Researcher: The target is an acyl-CoA thioesterase from Halobacteriales.

Target sequence: MPEPFTHEIDVQFRDLDTRSHVNHVVYASYFEHAKERLYEEVLGVSLADSPTVVRSLNVEYRDSIPPDSTVTAELSPISVGKSSLTIDYELRVEGDVVATGQTVSVYLNEDGRPTAIPDDWRDALADYE

Starting binder: SYYEAEYKYKLWRGDDGNYYAALGLKKDGKYRVRIFRVEFDYENNKANFYLLSSVAEYDSLFQ

A model of the two together, with the target as the first chain:
């Protein structure tokens, strides 16, 4: 039975647009924030130095995110393909969904070309698949 | 949650009229910057980010 990975993000003043709501691009940054925590806590690697590159990212905007709130990111399911890692995201504020999204990342070899995701990554992510 | 990382972002409209975003991550002296073309789908309240480039100067891009 797959488990979700969750992380809480405190909205920062710098995240807000001139109307005091979180900028649309920042939603994508919150996905990256939560993904960084997944990489560290589950894979034991830094996202900044990882062998994956995000190929695409999509966001569905459901509601605005107000100042001084806490965003709960839920990463579920996490799908491990041959060379691709697909993560589905849900962002909530006080239990209400404010956005959903997905990232597709590709695992690269030293030449920068797609290669098979190693078994240790596959094993580490199995509980979340 | 004790381990700190810097997350930076920028959204802009290019001279071609397209939207672009940069997402930057810096941790422990290492950094990664990605530049995307962004397509907004107002009918469905969605945005799609397509990778264009993975190499850019971290500080100069966000200054």
């Amino acid at each position: 039975m797959p488990e979700p990975f969750t992380h809480e993000i405190d909205v920062q003043f710098r995240d807000l647009d001139t109307r005091s709501h979180v900028n649309h691009v920042v939603y994508a940054s919150y996905f990256e924030h939560a993904k960084e925590r997944l990489y560290e806590e589950v894979l034991g690697v830094s996202l900044a130095d990882s062998p994956t590159v995000v190929r695409s990212l999509n966001v569905e905007y459901r509601d605005s995110i107000p100042p001084d709130s806490t965003v709960t990111a839920e990463l579920s399911p996490i799908s491990v393909g041959k060379s691709s890692l697909t993560i589905d995201y849900e962002l909530r504020v006080e239990g209400d969904v404010v956005a959903t999204g997905q990232t597709v990342s590709v695992y690269l070899n030293e030449d920068g070309r797609p290669t098979a995701i190693p078994d240790d990554w596959r094993d580490a992510l199995a509980d979340y698949e | 949650s004790y381990y700190e990382a810097e997350y930076k972002y920028k959204l802009w409209r290019g001279d071609d009229g397209n939207y672009y975003a940069a997402l930057g991550l810096k941790k422990d002296g290492k950094y990664r910057v990605r530049i995307f073309r962004v397509e907004f789908d107002y009918e469905n309240n969605k945005a799609n980010f397509y990778l264009l480039s993975s190499v850019a100067e971290y500080d100069s891009l966000f200054q």

Modeller: However plausible they look, the structures and binding effects here are all computed, not measured.

Researcher: With the starting binder as the template, what does Leu51→Val do?

Modeller: It ranks worse. In binder strand 4, either residue makes a backbone hydrogen bond with target Arg55 and rests against it. Valine is shorter, but the contacts don't explain the decline.

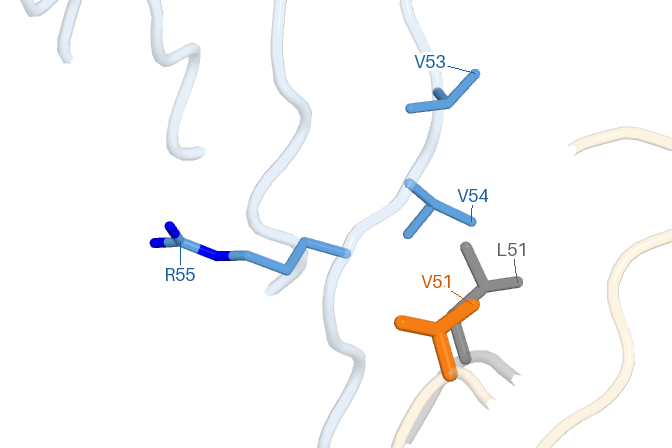
Leu51→Val near target Val53, Val54 and Arg55, with the old side chain gray, the new one orange and target residues blue. The close-ups each come from a single predicted structure, whose polar contacts are dashed; the text follows the consensus of the predictions, so the two can differ.

Researcher: What about Lys30→Leu + Arg32→Glu + Asn45→Met + Phe49→Ile?

Modeller: Predicted affinity decreases sharply, and the model cannot place the binder reliably. In the template, Lys30 forms a salt bridge with target Asp49, Arg32 hydrogen-bonds to target Ser50 and Thr52, and Asn45 and Phe49 pair with the target's strand. Losing positive charge near Asp49 could hurt, as could shrinking Phe49, but their effects can't be separated.

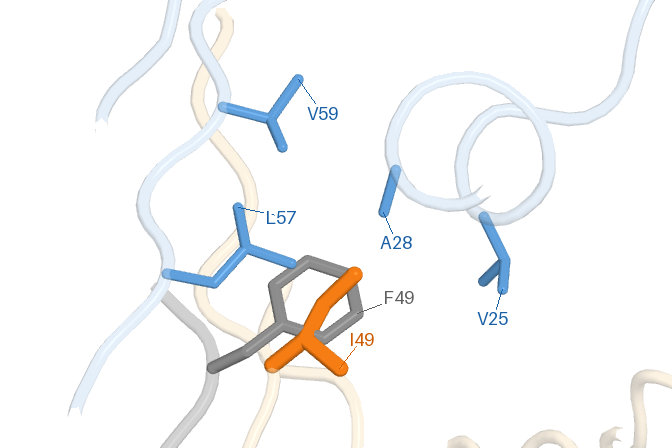
Phe49→Ile with target Val25, Ala28, Leu57 and Val59.

Researcher: And Phe49→Ala alone?

Modeller: That ranks far worse, again without a trustworthy pose. The binder's Phe49 ring lies against target Val25, Ala28 and Leu57, where a helix meets a strand. Alanine's methyl group probably leaves that hydrophobic patch unfilled.

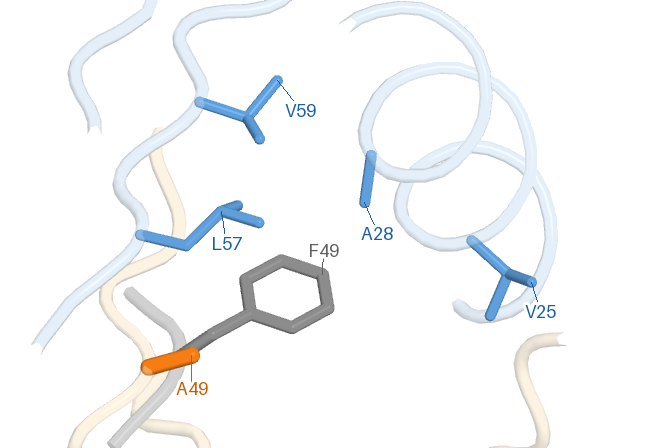
Phe49→Ala with target Val25, Ala28, Leu57 and Val59.

Researcher: How does Tyr7→Phe fare?

Modeller: Predicted affinity increases greatly, making this the template. In binder strand 1, tyrosine lies against target His33 and Glu36 and hydrogen-bonds to the latter. Phenylalanine gives up that bond but also touches target Glu32, while binder Ala5 gains contact with Glu36. Without a hydroxyl to accommodate, the ring may sit better against the helix.

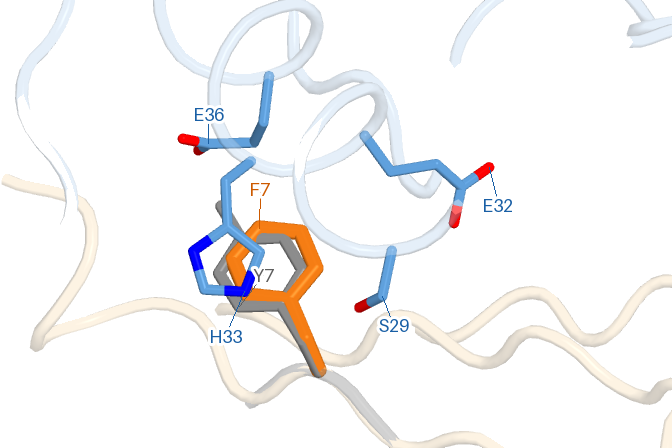
Tyr7→Phe with target Ser29, Glu32, His33 and Glu36.

Researcher: Next is Lys27→Ala + Tyr31→Phe.

Modeller: The pair is predicted to impair binding severely. Binder Lys27, in strand 2, forms salt bridges with target Glu36 and Glu40, which alanine cannot do. Tyr31 only grazes target Ala48, and phenylalanine makes no lasting contact. The lost charge is the likelier cause, though it isn't isolated.

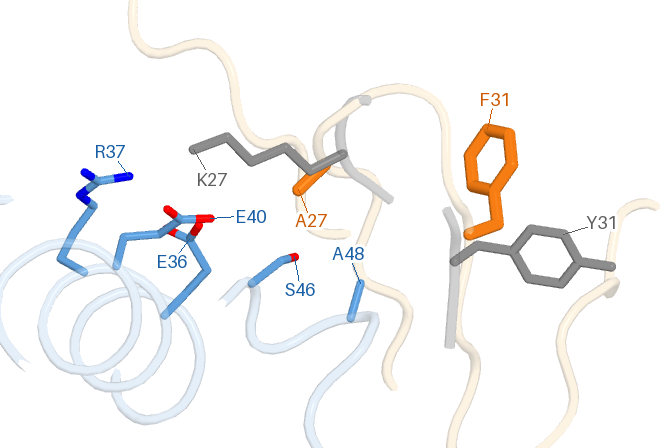
Lys27→Ala + Tyr31→Phe with target Glu36, Arg37, Glu40, Ser46 and Ala48.

Researcher: What happens with Tyr2→Asn + Lys10→Glu + Arg34→Phe + Asn45→Met?

Modeller: By the model, this mutant is less likely to bind. Binder position 34, in strand 3, trades a salt bridge with target Glu32 for contact with target Val53 and Val54. Positions 2 and 10 contribute little contact either way, and Met45 keeps the backbone pairing with target Tyr61. Binder Tyr9 and Arg32 also lose hydrogen bonds, so no single cause stands out.

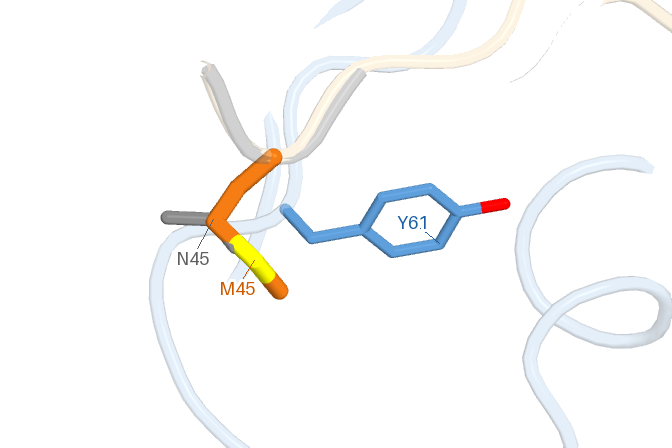
Asn45→Met beside target Tyr61.

Researcher: And Leu25→Ile + Arg32→Lys?

Modeller: This ranks better and becomes the template. In binder strand 2, Ile25 keeps leucine's contacts with target Leu47 and Ala48 and also reaches target Glu36. Lys32 loses arginine's hydrogen bond to the Leu47 backbone, keeps those to target Ser50 and Thr52, and adds contact with target Asp49. The pair may fit this loop more closely, but neither earns the credit alone.

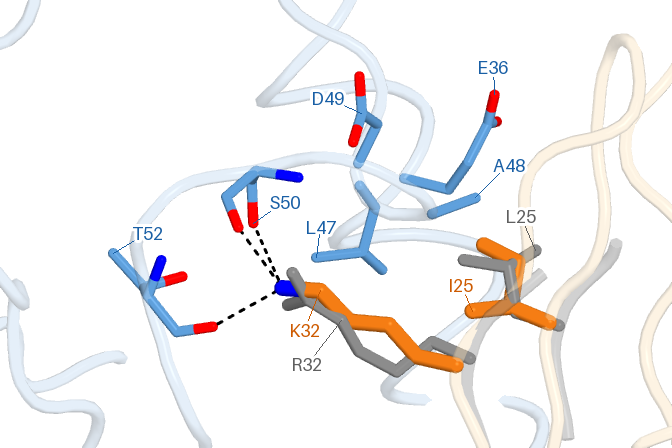
Leu25→Ile + Arg32→Lys with target Glu36, Leu47, Ala48, Asp49, Ser50 and Thr52.

Researcher: What does Ala21→Gly + Lys30→Gln + Arg34→Tyr + Phe40→Ile give?

Modeller: Predicted affinity decreases. On the binder, Gln30 loses the salt bridge to target Asp49, and Gly21 loses a faint contact with target Val25. Tyr34 exchanges the bridge to target Glu32 for hydrogen bonds and packing along target Thr52 to Val54, while Ile40 meets target His24. The lost charges, or glycine loosening strand 2, may outweigh those gains.

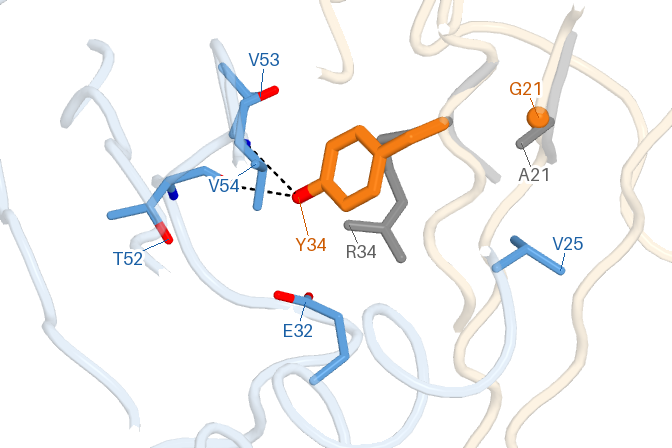
Arg34→Tyr and Ala21→Gly with target Val25, Glu32, Thr52, Val53 and Val54.

Researcher: How about Tyr9→Leu?

Modeller: The mutant ranks worse. Leucine, in binder strand 1, still touches target Val25 and Val26, but cannot make tyrosine's hydrogen bonds to target Asp15 and the backbone of target Arg14. In this template, losing them plausibly matters.

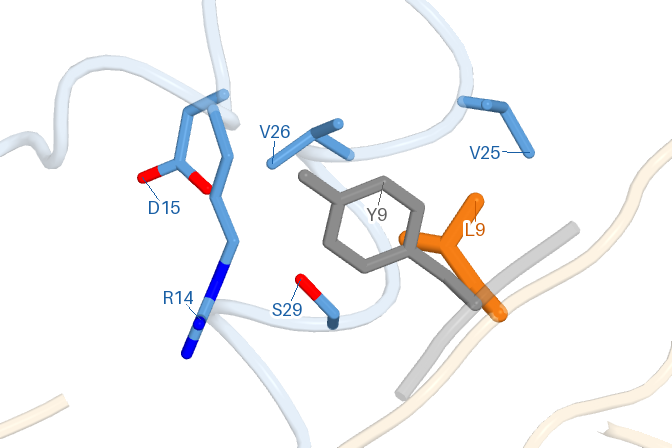
Tyr9→Leu with target Arg14, Asp15, Val25, Val26 and Ser29.

Researcher: What does Asn45→Lys do?

Modeller: Predicted affinity is essentially unchanged, so the template stays. Both binder residues lean on target Tyr61 and pair with it through the backbone, which asks little of the side chain.

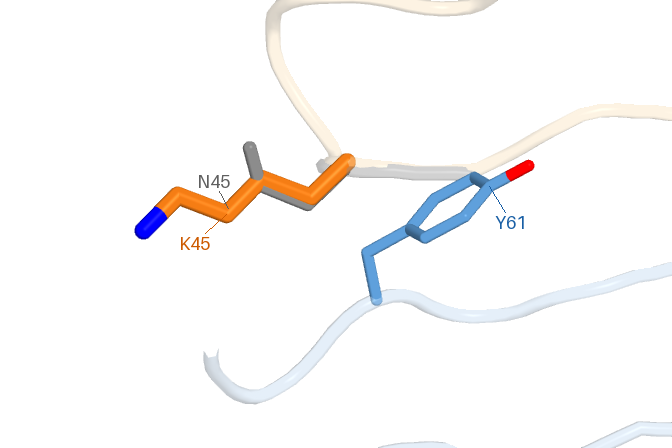
Asn45→Lys beside target Tyr61.

Researcher: And Phe7→Tyr + Lys32→Arg?

Modeller: Restoring these starting residues is predicted to impair binding. Binder Tyr7 regains its hydrogen bond to target Glu36 but loses touch with target Glu32, while Arg32 keeps lysine's contacts. That fits the earlier preference for phenylalanine, although arginine may contribute.

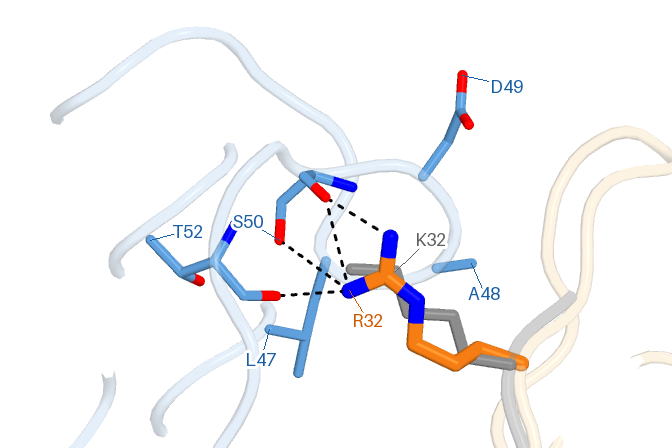
Lys32→Arg with target Leu47, Ala48, Asp49, Ser50 and Thr52.

Researcher: What about Tyr31→Glu?

Modeller: It ranks about level, and isn't carried forward. Either side chain, in binder strand 3, merely brushes target Ala48. Neighbouring binder Lys32 loses a hydrogen bond to target Ser50 at no apparent cost.

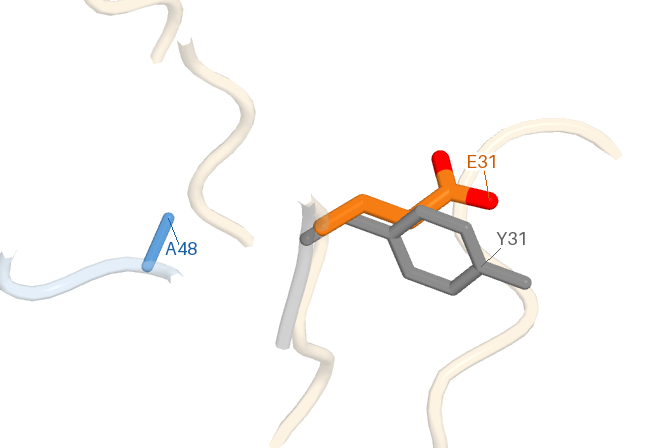
Tyr31→Glu beside target Ala48.

Researcher: How does Ala5→Lys come out?

Modeller: It is much less likely to bind, by the model. Alanine, in a binder loop, nestles against target Glu36, whereas lysine only skims target Arg14. Binder Lys27 also loses its salt bridge with Glu36 and forms one with target Asp49. The long side chain probably doesn't fit and shifts the binder, despite the acidic residues nearby.

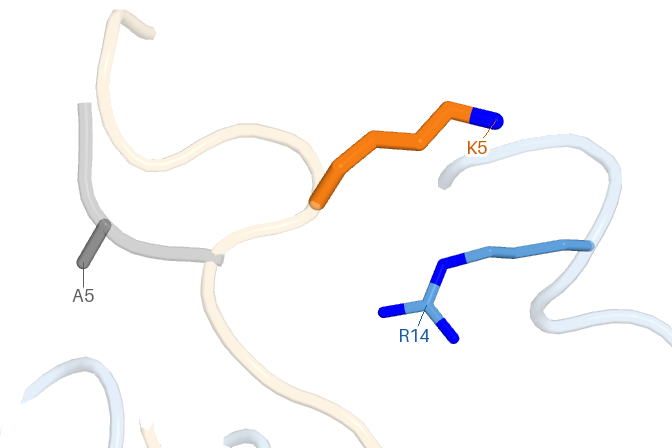
Ala5→Lys near target Arg14, with the old binder laid onto the new pose.

Researcher: Then Ala5→Asn + Leu11→Phe + Lys32→Tyr + Asn45→Ile?

Modeller: Predicted affinity decreases steeply. Binder Asn5, like lysine, loses contact with target Glu36. Tyr32 still touches target Ala48 but drops the hydrogen bonds to target Ser50 and Thr52. Phe11 adds target His24 to its contact with Val25, and Ile45 preserves the strand pairing. I suspect positions 5 and 32, without being able to separate them.

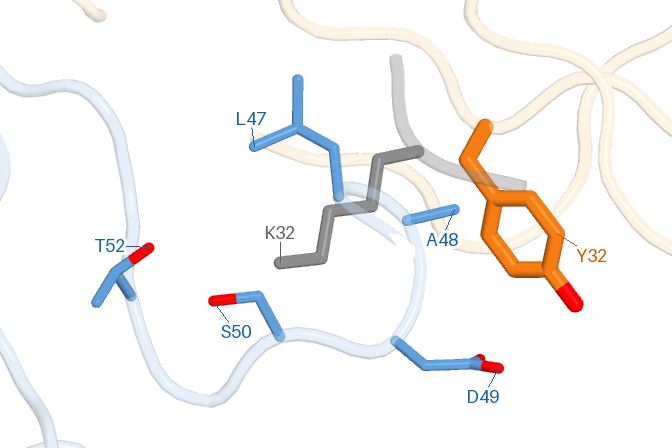
Lys32→Tyr with target Leu47, Ala48, Asp49, Ser50 and Thr52.

Researcher: What comes of Tyr9→Arg + Ile25→Val?

Modeller: That mutant ranks far worse. Binder Arg9 forms a salt bridge with target Asp15 but loses the bond to target Arg14 and contact with target Val26. The binder's shorter Val25 no longer reaches target Glu36. A new salt bridge may be poor compensation for looser packing.

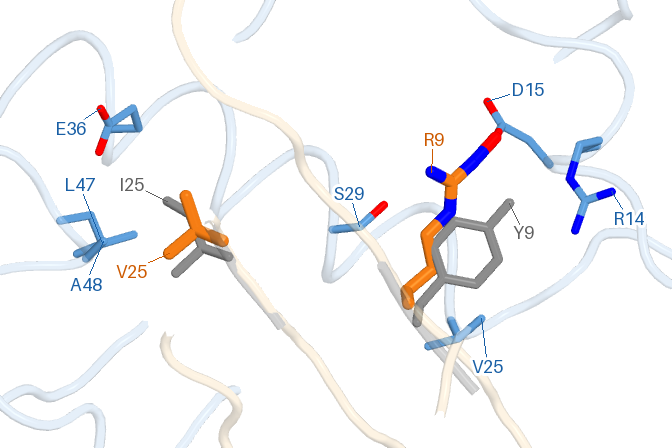
Tyr9→Arg + Ile25→Val with target Arg14, Asp15, Val25, Ser29, Glu36, Leu47 and Ala48.

Researcher: And Lys26→Tyr + Tyr31→Trp?

Modeller: These mutations are predicted to impair binding. Both original binder residues just graze target Ala48, and neither new ring finds a stable contact. Binder Lys30 and Lys32 lose some packing against the same target loop, so the added bulk may disturb its neighbours.

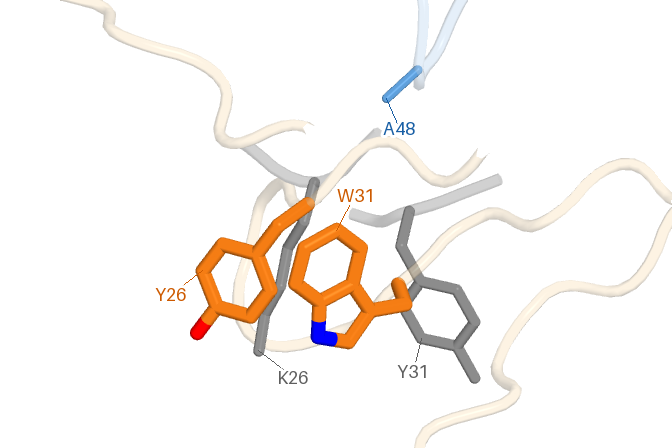
Lys26→Tyr + Tyr31→Trp near target Ala48.

Researcher: What about Ala5→Pro + Tyr9→Ser + Arg34→His + Asn45→Lys?

Modeller: Predicted affinity increases, and this becomes the template. On the binder, compact Pro5 stays against target Glu36. His34 gives up the salt bridge to target Glu32, settles against target Val53 and Val54, and hydrogen-bonds to the Val54 backbone. Ser9 keeps only the contact with target Val25, so tyrosine's hydrogen bonds are dispensable in this combination. Lys45 still pairs with target Tyr61 and was neutral alone. The gain can't be pinned on one mutation, especially as other rings at position 34 reach the same valines in mutants that rank worse.

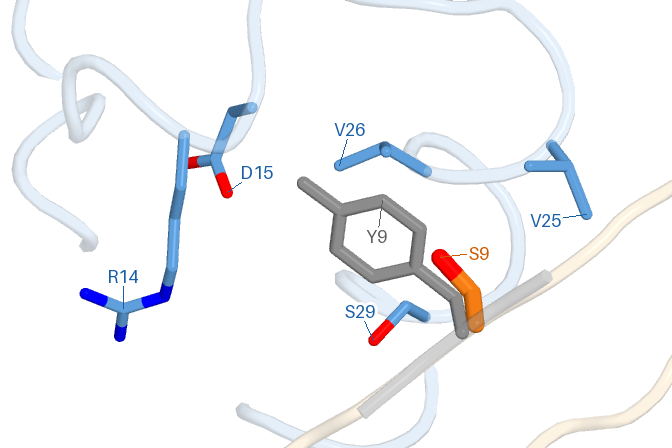
Tyr9→Ser with target Arg14, Asp15, Val25, Val26 and Ser29.

Researcher: Which design is best overall?

Modeller: That last mutant, which ranks far better than the start and has a confidently predicted interface. It carries Ala5→Pro + Tyr7→Phe + Tyr9→Ser + Leu25→Ile + Arg32→Lys + Arg34→His + Asn45→Lys.

Final binder: SYYEPEFKSKLWRGDDGNYYAALGIKKDGKYKVHIFRVEFDYENKKANFYLLSSVAEYDSLFQ

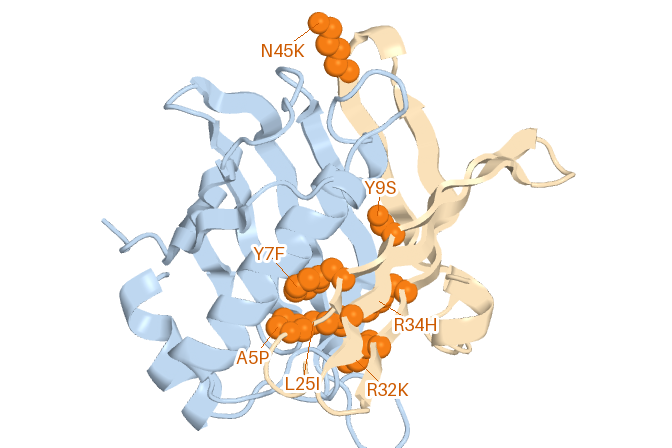
The whole final complex, with the target pale blue, the binder pale orange and side chains that differ from the start as orange spheres.

Researcher: So what does this target want from a binder?

Modeller: The predictions favor a binder strand pairing with target Arg55 to Tyr61, with a large hydrophobic Phe49 against target Ala28 and Leu57, and leucine over valine at position 51. Along the target helix from Glu32 to Glu36, they favor phenylalanine over tyrosine at binder position 7 and a compact alanine or proline at 5.

The better designs keep Lys27 facing target Glu36 and Glu40, and Lys30 facing target Asp49. They place Ile25 against target Leu47 and Ala48, Lys32 within hydrogen-bonding reach of target Ser50 and Thr52, and, in the best, His34 against target Val53 and Val54. Support for these comes only from combined mutations.

Binder position 45 tolerates lysine and 31 tolerates glutamate, while 9 seems to depend on context. The predictions argue against shrinking Phe49, putting lysine or asparagine at 5, adding bulky rings at 26 and 31 together, or stripping the positive charges that face the target's acidic residues.